# Side-chain choices in a nanobody against 6-carboxy-5,6,7,8-tetrahydropterin synthase

The target is 6-carboxy-5,6,7,8-tetrahydropterin synthase: MAEVIIKRKLSFSASHRLHSKHLSDAENLNIYGKCNNFHGHGHNYYATIALKGGVDQKTGMVYNLSDVKKVMEEVITGQLDHKNLDLDVDYFKDNPSTAENIAIVIWDLIKETPIGKYLYSVELIETDNNSVVYMGE

The starting nanobody, numbered sequentially along its chain, is: QLQLVESGGGLVQAGGSMRLSCAASGSNSAFLWGWHRQAPGKQRELVAAISGEVPFYDDSVKGRFTISRDNTKNTVYLQMNSLKVEDTAVYYCARKDLSEVGHTYWGQGTQVTVSS

Backbone model:
Amino acid sequence: MAEVIIKRKLSFSASHRLHSKHLSDAENLNIYGKCNNFHGHGHNYYATIALKGGVDQKTGMVYNLSDVKKVMEEVITGQLDHKNLDLDVDYFKDNPSTAENIAIVIWDLIKETPIGKYLYSVELIETDNNSVVYMGE
Amino acid sequence: QLQLVESGGGLVQAGGSMRLSCAASGSNSAFLWGWHRQAPGKQRELVAAISGEVPFYDDSVKGRFTISRDNTKNTVYLQMNSLKVEDTAVYYCARKDLSEVGHTYWGQGTQVTVSS
């Protein structure tokens, strides 16, 4: 049985401020620079979910990508799209809403759905030049 | 401290029905509820999950099981119809809150036994 990685990408828009409660104001400004602006800023994020599995001989699929879409829209878009990450997402009230932490949150949300057992990676693109990949752990 | 308590398990004949309940004490800010099961000698597996009012099912139970929730009682349900012997397992309620990444709250489990 061939093992294949399938991927589905979606986009969402969100605003945030990079700020840590564990750092002084001077440390926050030095580390995050312009991203520490008190009123925040926004990105158009792209999230890609990778699922790894065997190709089913009857269907020719690892998993139905339409079903993956439904999960991603409810779980990712439903929680993050058009939100202020720091004010609207409980995890980010106490943790900086960095691309790394956003990818970890997405992993955690997807992991508890039927596609979670196939979850290989979450890639999050924050800007044209900046992306992160989380593979669990 | 959040605690989850399952109820409704027991013995049922194949083809029968059973409803499981899981009540949470504490906060009702749940993002995702789930039902998992673990058959003897097998790994725990997700059976159904619900986010808001949108349910998701493992293929093995689609059309037979229905997950639902009652926010006023902070409770999630699993209606199991057309039960098969292979549905025999300990069923666990699970809850994911977005306040803690990587942490799932689990109940103690309730035994469901389907006899032929």

All structures and binding effects described here are computed predictions, and none has been measured.

## The CDR3 loop

Does V101Y improve predicted recognition of the target? No, it worsens sharply. In the starting design, Val101 of CDR3 rests against the target's Tyr91, Val105 and Asp108. With tyrosine there, the binder cannot be placed reliably, so there are no new contacts to interpret. A likely reason is that the large ring does not fit a space suited to compact valine. Val101 stays.

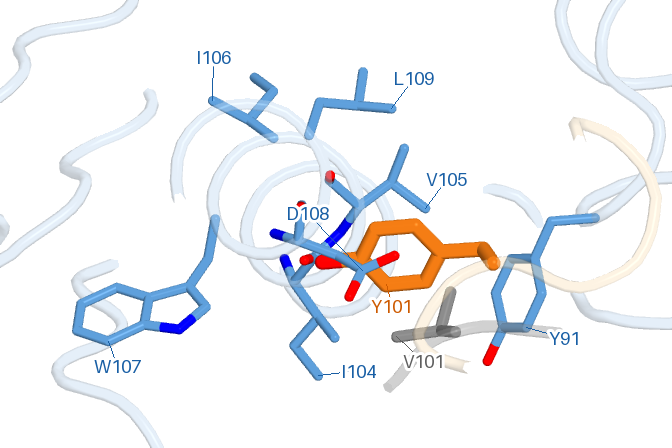
V101Y laid onto the earlier pose near target Tyr91, Val105 and Asp108, with the old side chain gray, the new one orange and target residues blue. Dashes in these pictures mark polar contacts in a single prediction; the description keeps to bonds found in a majority of the models.

Is the T104V candidate predicted to bind more strongly or more weakly than the running best? More strongly. Thr104 in CDR3 hydrogen-bonds to the target's Glu112. Valine has nearly the same shape, with a methyl in place of the hydroxyl, and lies against that glutamate instead. Nonpolar contact with the glutamate's carbons may be worth more than the hydrogen bond, even though binder Lys96 loses its packing against target Asp108. T104V is carried forward.

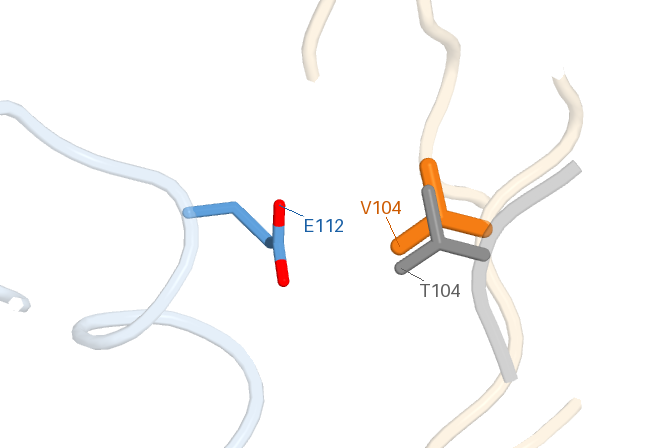
T104V beside the target's Glu112.

## CDR2, CDR1 and the target's helices

Does the S51T/V54W candidate gain or lose predicted affinity? It loses affinity. In CDR2, Thr51 still touches the target's Glu74 but lacks the hydrogen bond serine makes. Trp54 keeps valine's contact with Glu74, hydrogen-bonds to it and reaches target Lys70. Elsewhere, salt bridges disappear between binder Asp58 and target Lys117, and between binder Lys62 and target Asp67. The added bulk may shift the loop, but neither replacement can be blamed alone, and neither is kept.

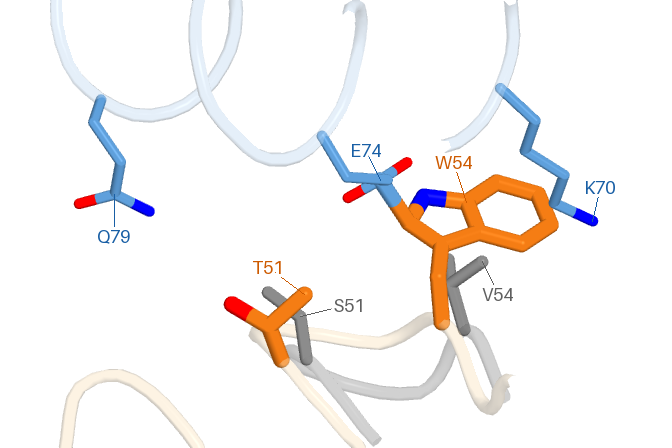
S51T/V54W with the target's Lys70, Glu74 and Gln79.

Is F56I expected to improve binding, or is it a liability? It is a severe liability. Phe56 of CDR2 lies across the target's Lys70, Val71, Glu74 and Pro114, whereas the isoleucine candidate has no dependable binding orientation. Both side chains are hydrophobic, which suggests that the ring's breadth and flatness matter. Phe56 remains.

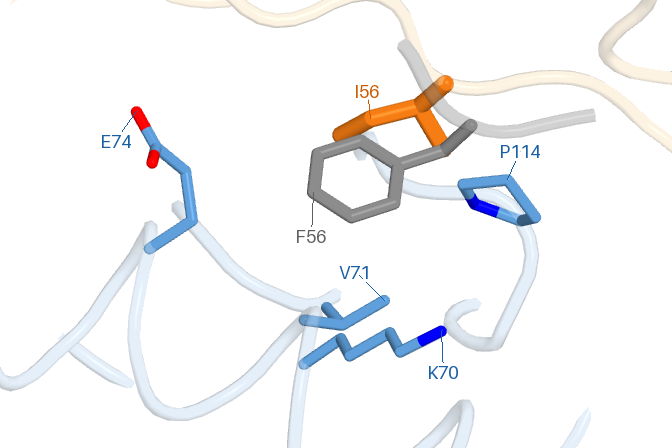
F56I among the target's Lys70, Val71, Glu74 and Pro114.

Does L32N confer better modelled recognition? No, recognition is far worse. Leu32 in CDR1 leans on the target's Glu112, while asparagine only grazes target Leu109. Binder Lys96 regains its packing against target Asp108, but binder Ser51 parts from target Glu74, losing its hydrogen bond. Leucine's nonpolar bulk may help seat the neighbouring loop as well as its own, and it is retained.

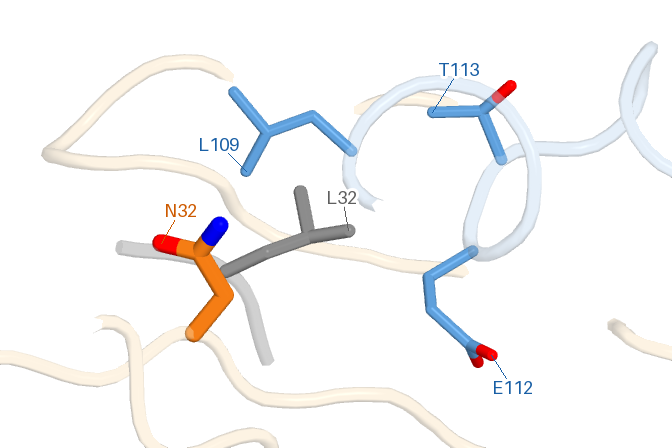
L32N near the target's Leu109, Glu112 and Thr113.

Is the Y57G candidate a stronger or weaker predicted binder than the running best? Neither; the two are about on par. Tyr57 in CDR2 only brushes the target's Tyr63 and Pro114, and glycine does the same. Unlike the ring next door, this one seems to contribute little to the interface. The running best is unchanged.

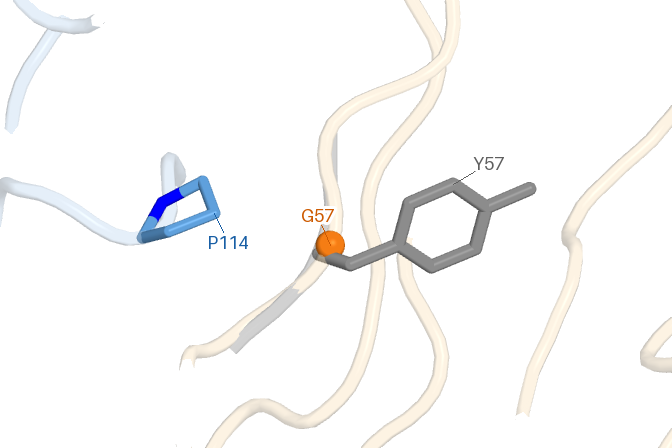
Y57G beside the target's Pro114.

Does the Y57I candidate gain or lose computed affinity? Neither; it stays about level. Isoleucine keeps the faint contact with target Pro114 and drops the one with target Tyr63. With aromatic, branched and absent side chains all faring alike, binder position 57 looks tolerant. Tyr57 stays.

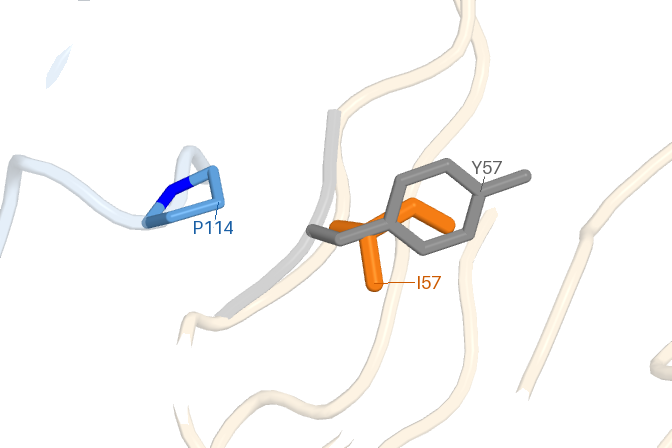
Y57I beside the target's Pro114.

Does S29A/S51D improve predicted binding, or is it a liability? It is a liability. Position 29 in CDR1 makes no lasting target contact as either serine or alanine. In CDR2, Asp51 still lies against the target's Glu74, but replaces serine's hydrogen bond with a close approach of negative charges. Repulsion is a plausible cause, although the paired replacements are not separated. Both are dropped.

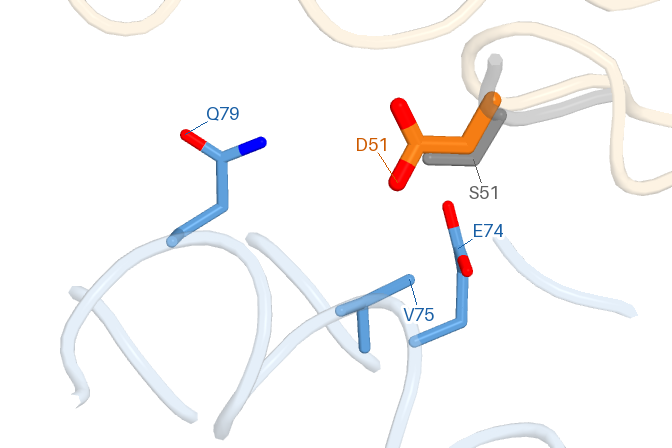
S51D near the target's Glu74, Val75 and Gln79.

## Around the target loop at Asp90

Does L98V improve recognition in the prediction? No, recognition is essentially unaffected. Leu98 of CDR3 touches the target's Gln79 and Leu109, and its backbone hydrogen-bonds to that of target Tyr91. Valine keeps only the Leu109 contact. That hydrophobic contact may be the important one, though it is unclear why the losses cost so little. Leu98 is retained.

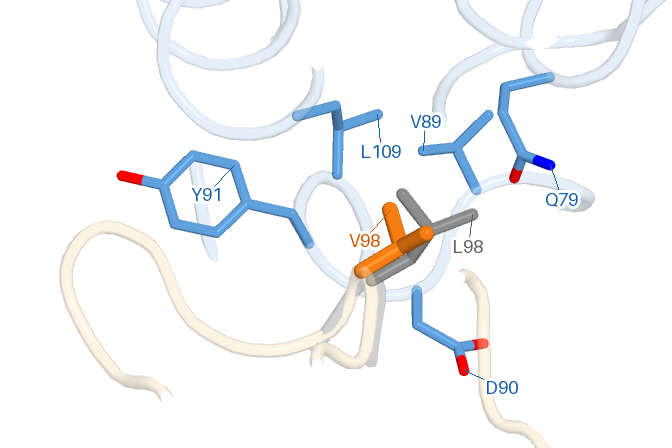
L98V with the target's Gln79, Val89, Asp90, Tyr91 and Leu109.

Is the S99R/G102I candidate expected to bind more strongly or more weakly than the running best? Much more weakly. In CDR3, Ser99 skims the target's Asp90 and Tyr91, whereas arginine brings its positive charge close to target Lys93. Ile102 exchanges glycine's backbone hydrogen bond to target Asp108 for packing against Tyr91, Val105 and Asp108.

Although binder Val101 gains contact with target Val89, binder Lys96 loses its salt bridge to target Asp108, and binder Leu98 loses its hold on target Tyr91 and Leu109. Repulsion, crowding or both may be distorting the loop. Neither replacement is kept.

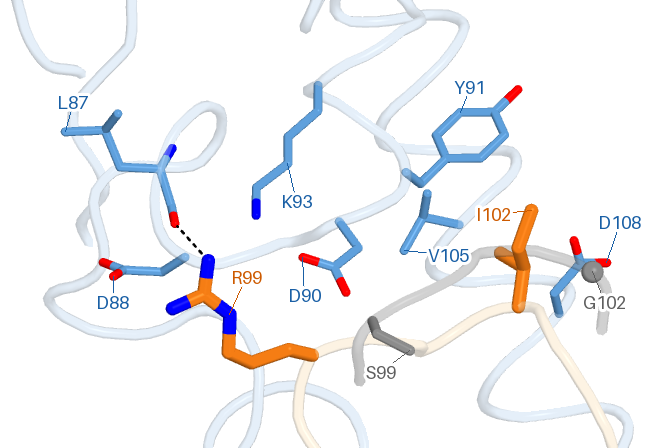
S99R/G102I, with the old binder laid onto the new pose, near target Asp90, Tyr91, Lys93, Val105 and Asp108.

## CDR1 and the neighbouring CDR3

Does the S29N/W33M candidate gain or lose modelled affinity? It gains affinity. Both positions lie in CDR1. Asn29 just reaches the target's Asp90, where serine has no stable contact, and neither tryptophan nor methionine at position 33 engages the target consistently. These contacts do not explain the gain. Both replacements join T104V in the running best.

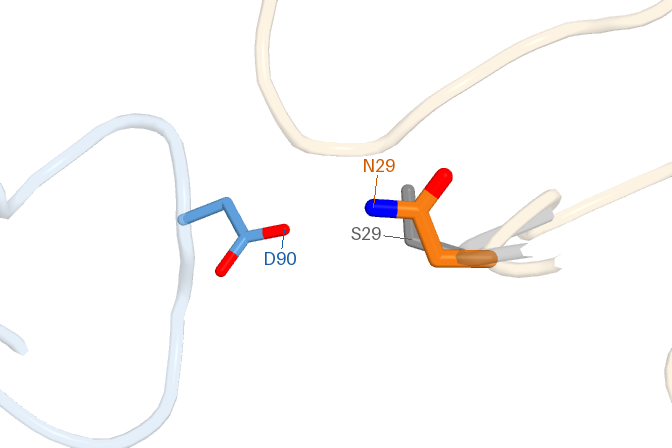
S29N beside the target's Asp90.

Does M33W improve computed binding, or is it a liability? It is a liability. This candidate restores tryptophan while keeping binder Asn29, so it shows that methionine itself helps in this setting. Neither side chain holds a target contact, so the effect may be indirect, perhaps through the way CDR1 sits on the nanobody's core. Met33 stays.

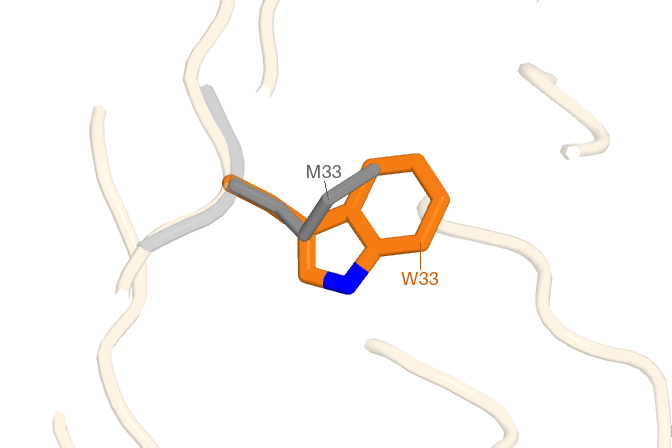
M33W, with no target residue close enough to be drawn.

Does S99G confer improved predicted recognition? No, recognition is about the same. Serine and glycine at this CDR3 position both make only glancing contact with the target's Asp90 and Tyr91, so the hydroxyl appears dispensable. The running best keeps Ser99.

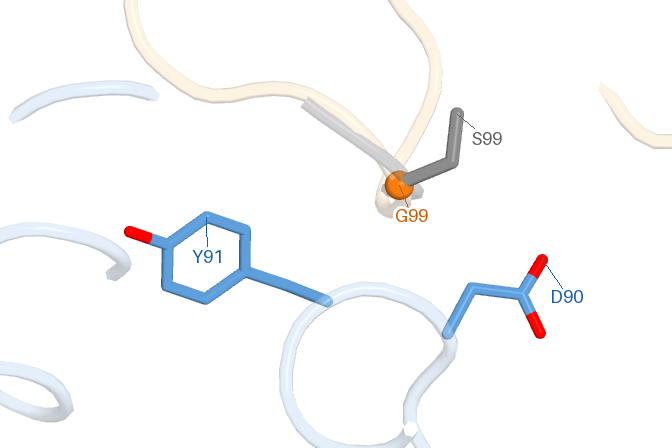
S99G near the target's Asp90 and Tyr91.

Is the F31V candidate a stronger or weaker modelled binder than the running best? Stronger. Phe31 in CDR1 contacts the target's Val75, Gln79 and Leu109, and valine gives up Val75. Elsewhere, binder Leu32 now meets target Thr113, framework Leu46 meets target Glu112, and binder Lys96 again packs against target Asp108. Contacts lapse between binder Lys96 and target Leu109, and between binder Val101 and target Asp108. The smaller hydrophobic side chain may let the nanobody settle more comfortably along this helix. F31V is carried forward.

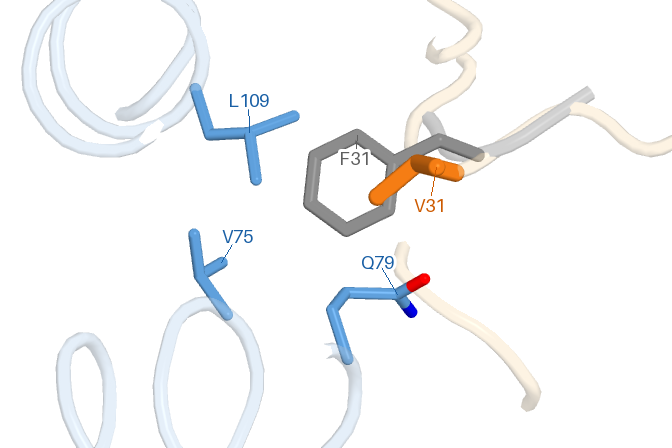
F31V with the target's Val75, Gln79 and Leu109.

## The helical surfaces at target Glu74 and Val105

Does the S51F candidate gain or lose predicted affinity? It loses a great deal. Phenylalanine spreads from CDR2 over the target's Glu74, Val75 and Gln79, but cannot supply serine's hydrogen bond to Glu74. Binder Val101 recovers contact with target Asp108, while binder Val31, Leu32 and Leu46 separate from target Leu109, Thr113 and Glu112, respectively. The ring probably acts as a wedge, making local contacts at its neighbours' expense. Ser51 stays.

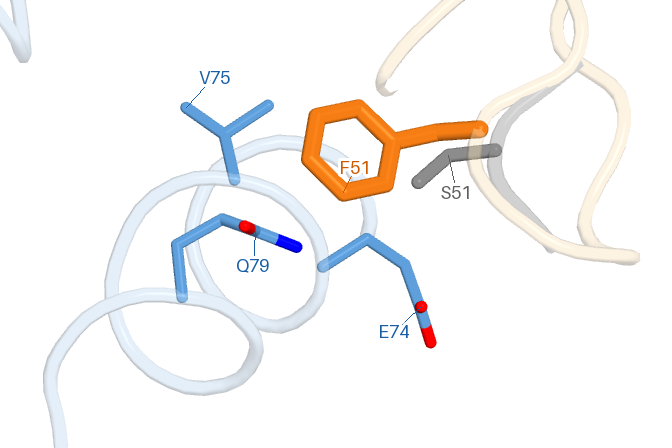
S51F against the target's Glu74, Val75 and Gln79.

Is V101R predicted to improve binding, or is it a liability? It is a liability. In the running best, Val101 of CDR3 nestles among the target's Tyr91, Ile104 and Val105. Arginine loses the Val105 contact, and binder Leu98 separates from target Val89. Taken with the tyrosine result, this suggests that the hydrophobic patch prefers a small nonpolar side chain to a large one with a polar end. Val101 remains.

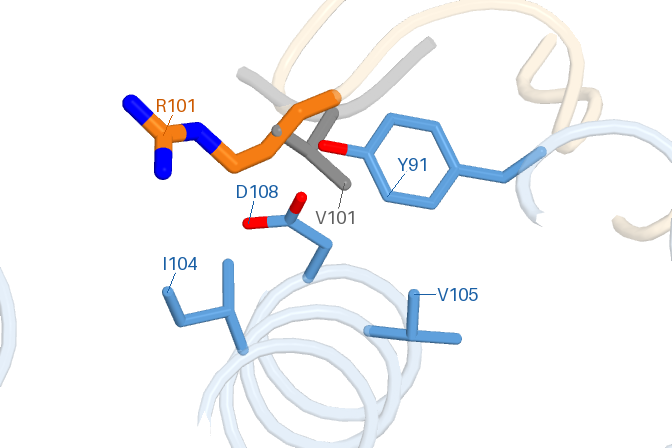
V101R near the target's Tyr91, Ile104, Val105 and Asp108.

Does F56E improve computed recognition of the target? No, recognition worsens. Glutamate in CDR2 keeps the ring's contacts with target Val71 and Pro114 and adds packing and a hydrogen bond with target Tyr63. However, it leaves target Lys70 and Glu74 and approaches the like-charged Asp67.

Binder Leu98 and Val101 pick up target Gln79 and Asp108, respectively, but binder Ser51 loses its hydrogen bond and binder Lys96 its packing against Asp108. As with isoleucine, the missing aromatic surface is a likely cause, here perhaps joined by repulsion. Phe56 is retained.

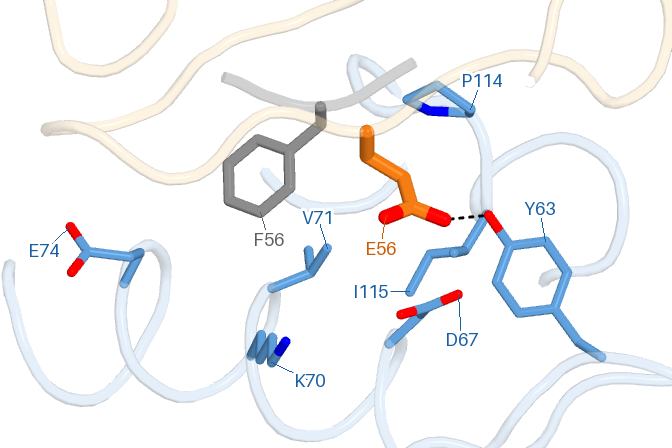
F56E among the target's Tyr63, Asp67, Lys70, Val71, Glu74 and Pro114.

## The whole interface

The best design overall carries S29N/F31V/W33M/T104V. Its interface is modelled with confidence, and it is predicted to bind far better than the starting nanobody.

Its sequence is: QLQLVESGGGLVQAGGSMRLSCAASGSNNAVLMGWHRQAPGKQRELVAAISGEVPFYDDSVKGRFTISRDNTKNTVYLQMNSLKVEDTAVYYCARKDLSEVGHVYWGQGTQVTVSS

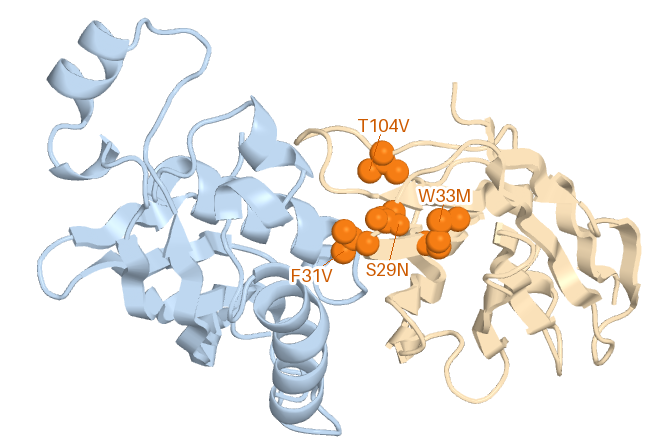
The final complex, with the target pale blue, the binder pale orange and the side chains that differ from the start as orange spheres.

Along the target helix bearing Glu74, the predictions favor an aromatic ring at binder position 56 and a small hydrogen-bond donor, serine, at 51, with Val54 alongside. Binder Asp58 and Lys62 add complementary charges for target Lys117 and Asp67.

Along the target stretch from Ile104 to Pro114, they favor aliphatic binder side chains: valines at 31, 101 and 104 and leucine at 32, supported by Leu46 and Leu98. Target Asp108 is met by a salt bridge from binder Lys96 and a backbone hydrogen bond from binder Gly102. Methionine is preferred to tryptophan at binder position 33 despite making no lasting contact, while positions 57 and 99 tolerate glycine and 98 tolerates valine.

In the binder, the predictions argue against bulky side chains at 51 or 101, polar asparagine at 32 and removal of the ring at 56. They also suggest avoiding like charges beside target Asp67, Glu74 or Lys93, although each such pairing comes with other changes. Above all, they favor side chains that fit without displacing their neighbours, even when a larger one would touch more of the target.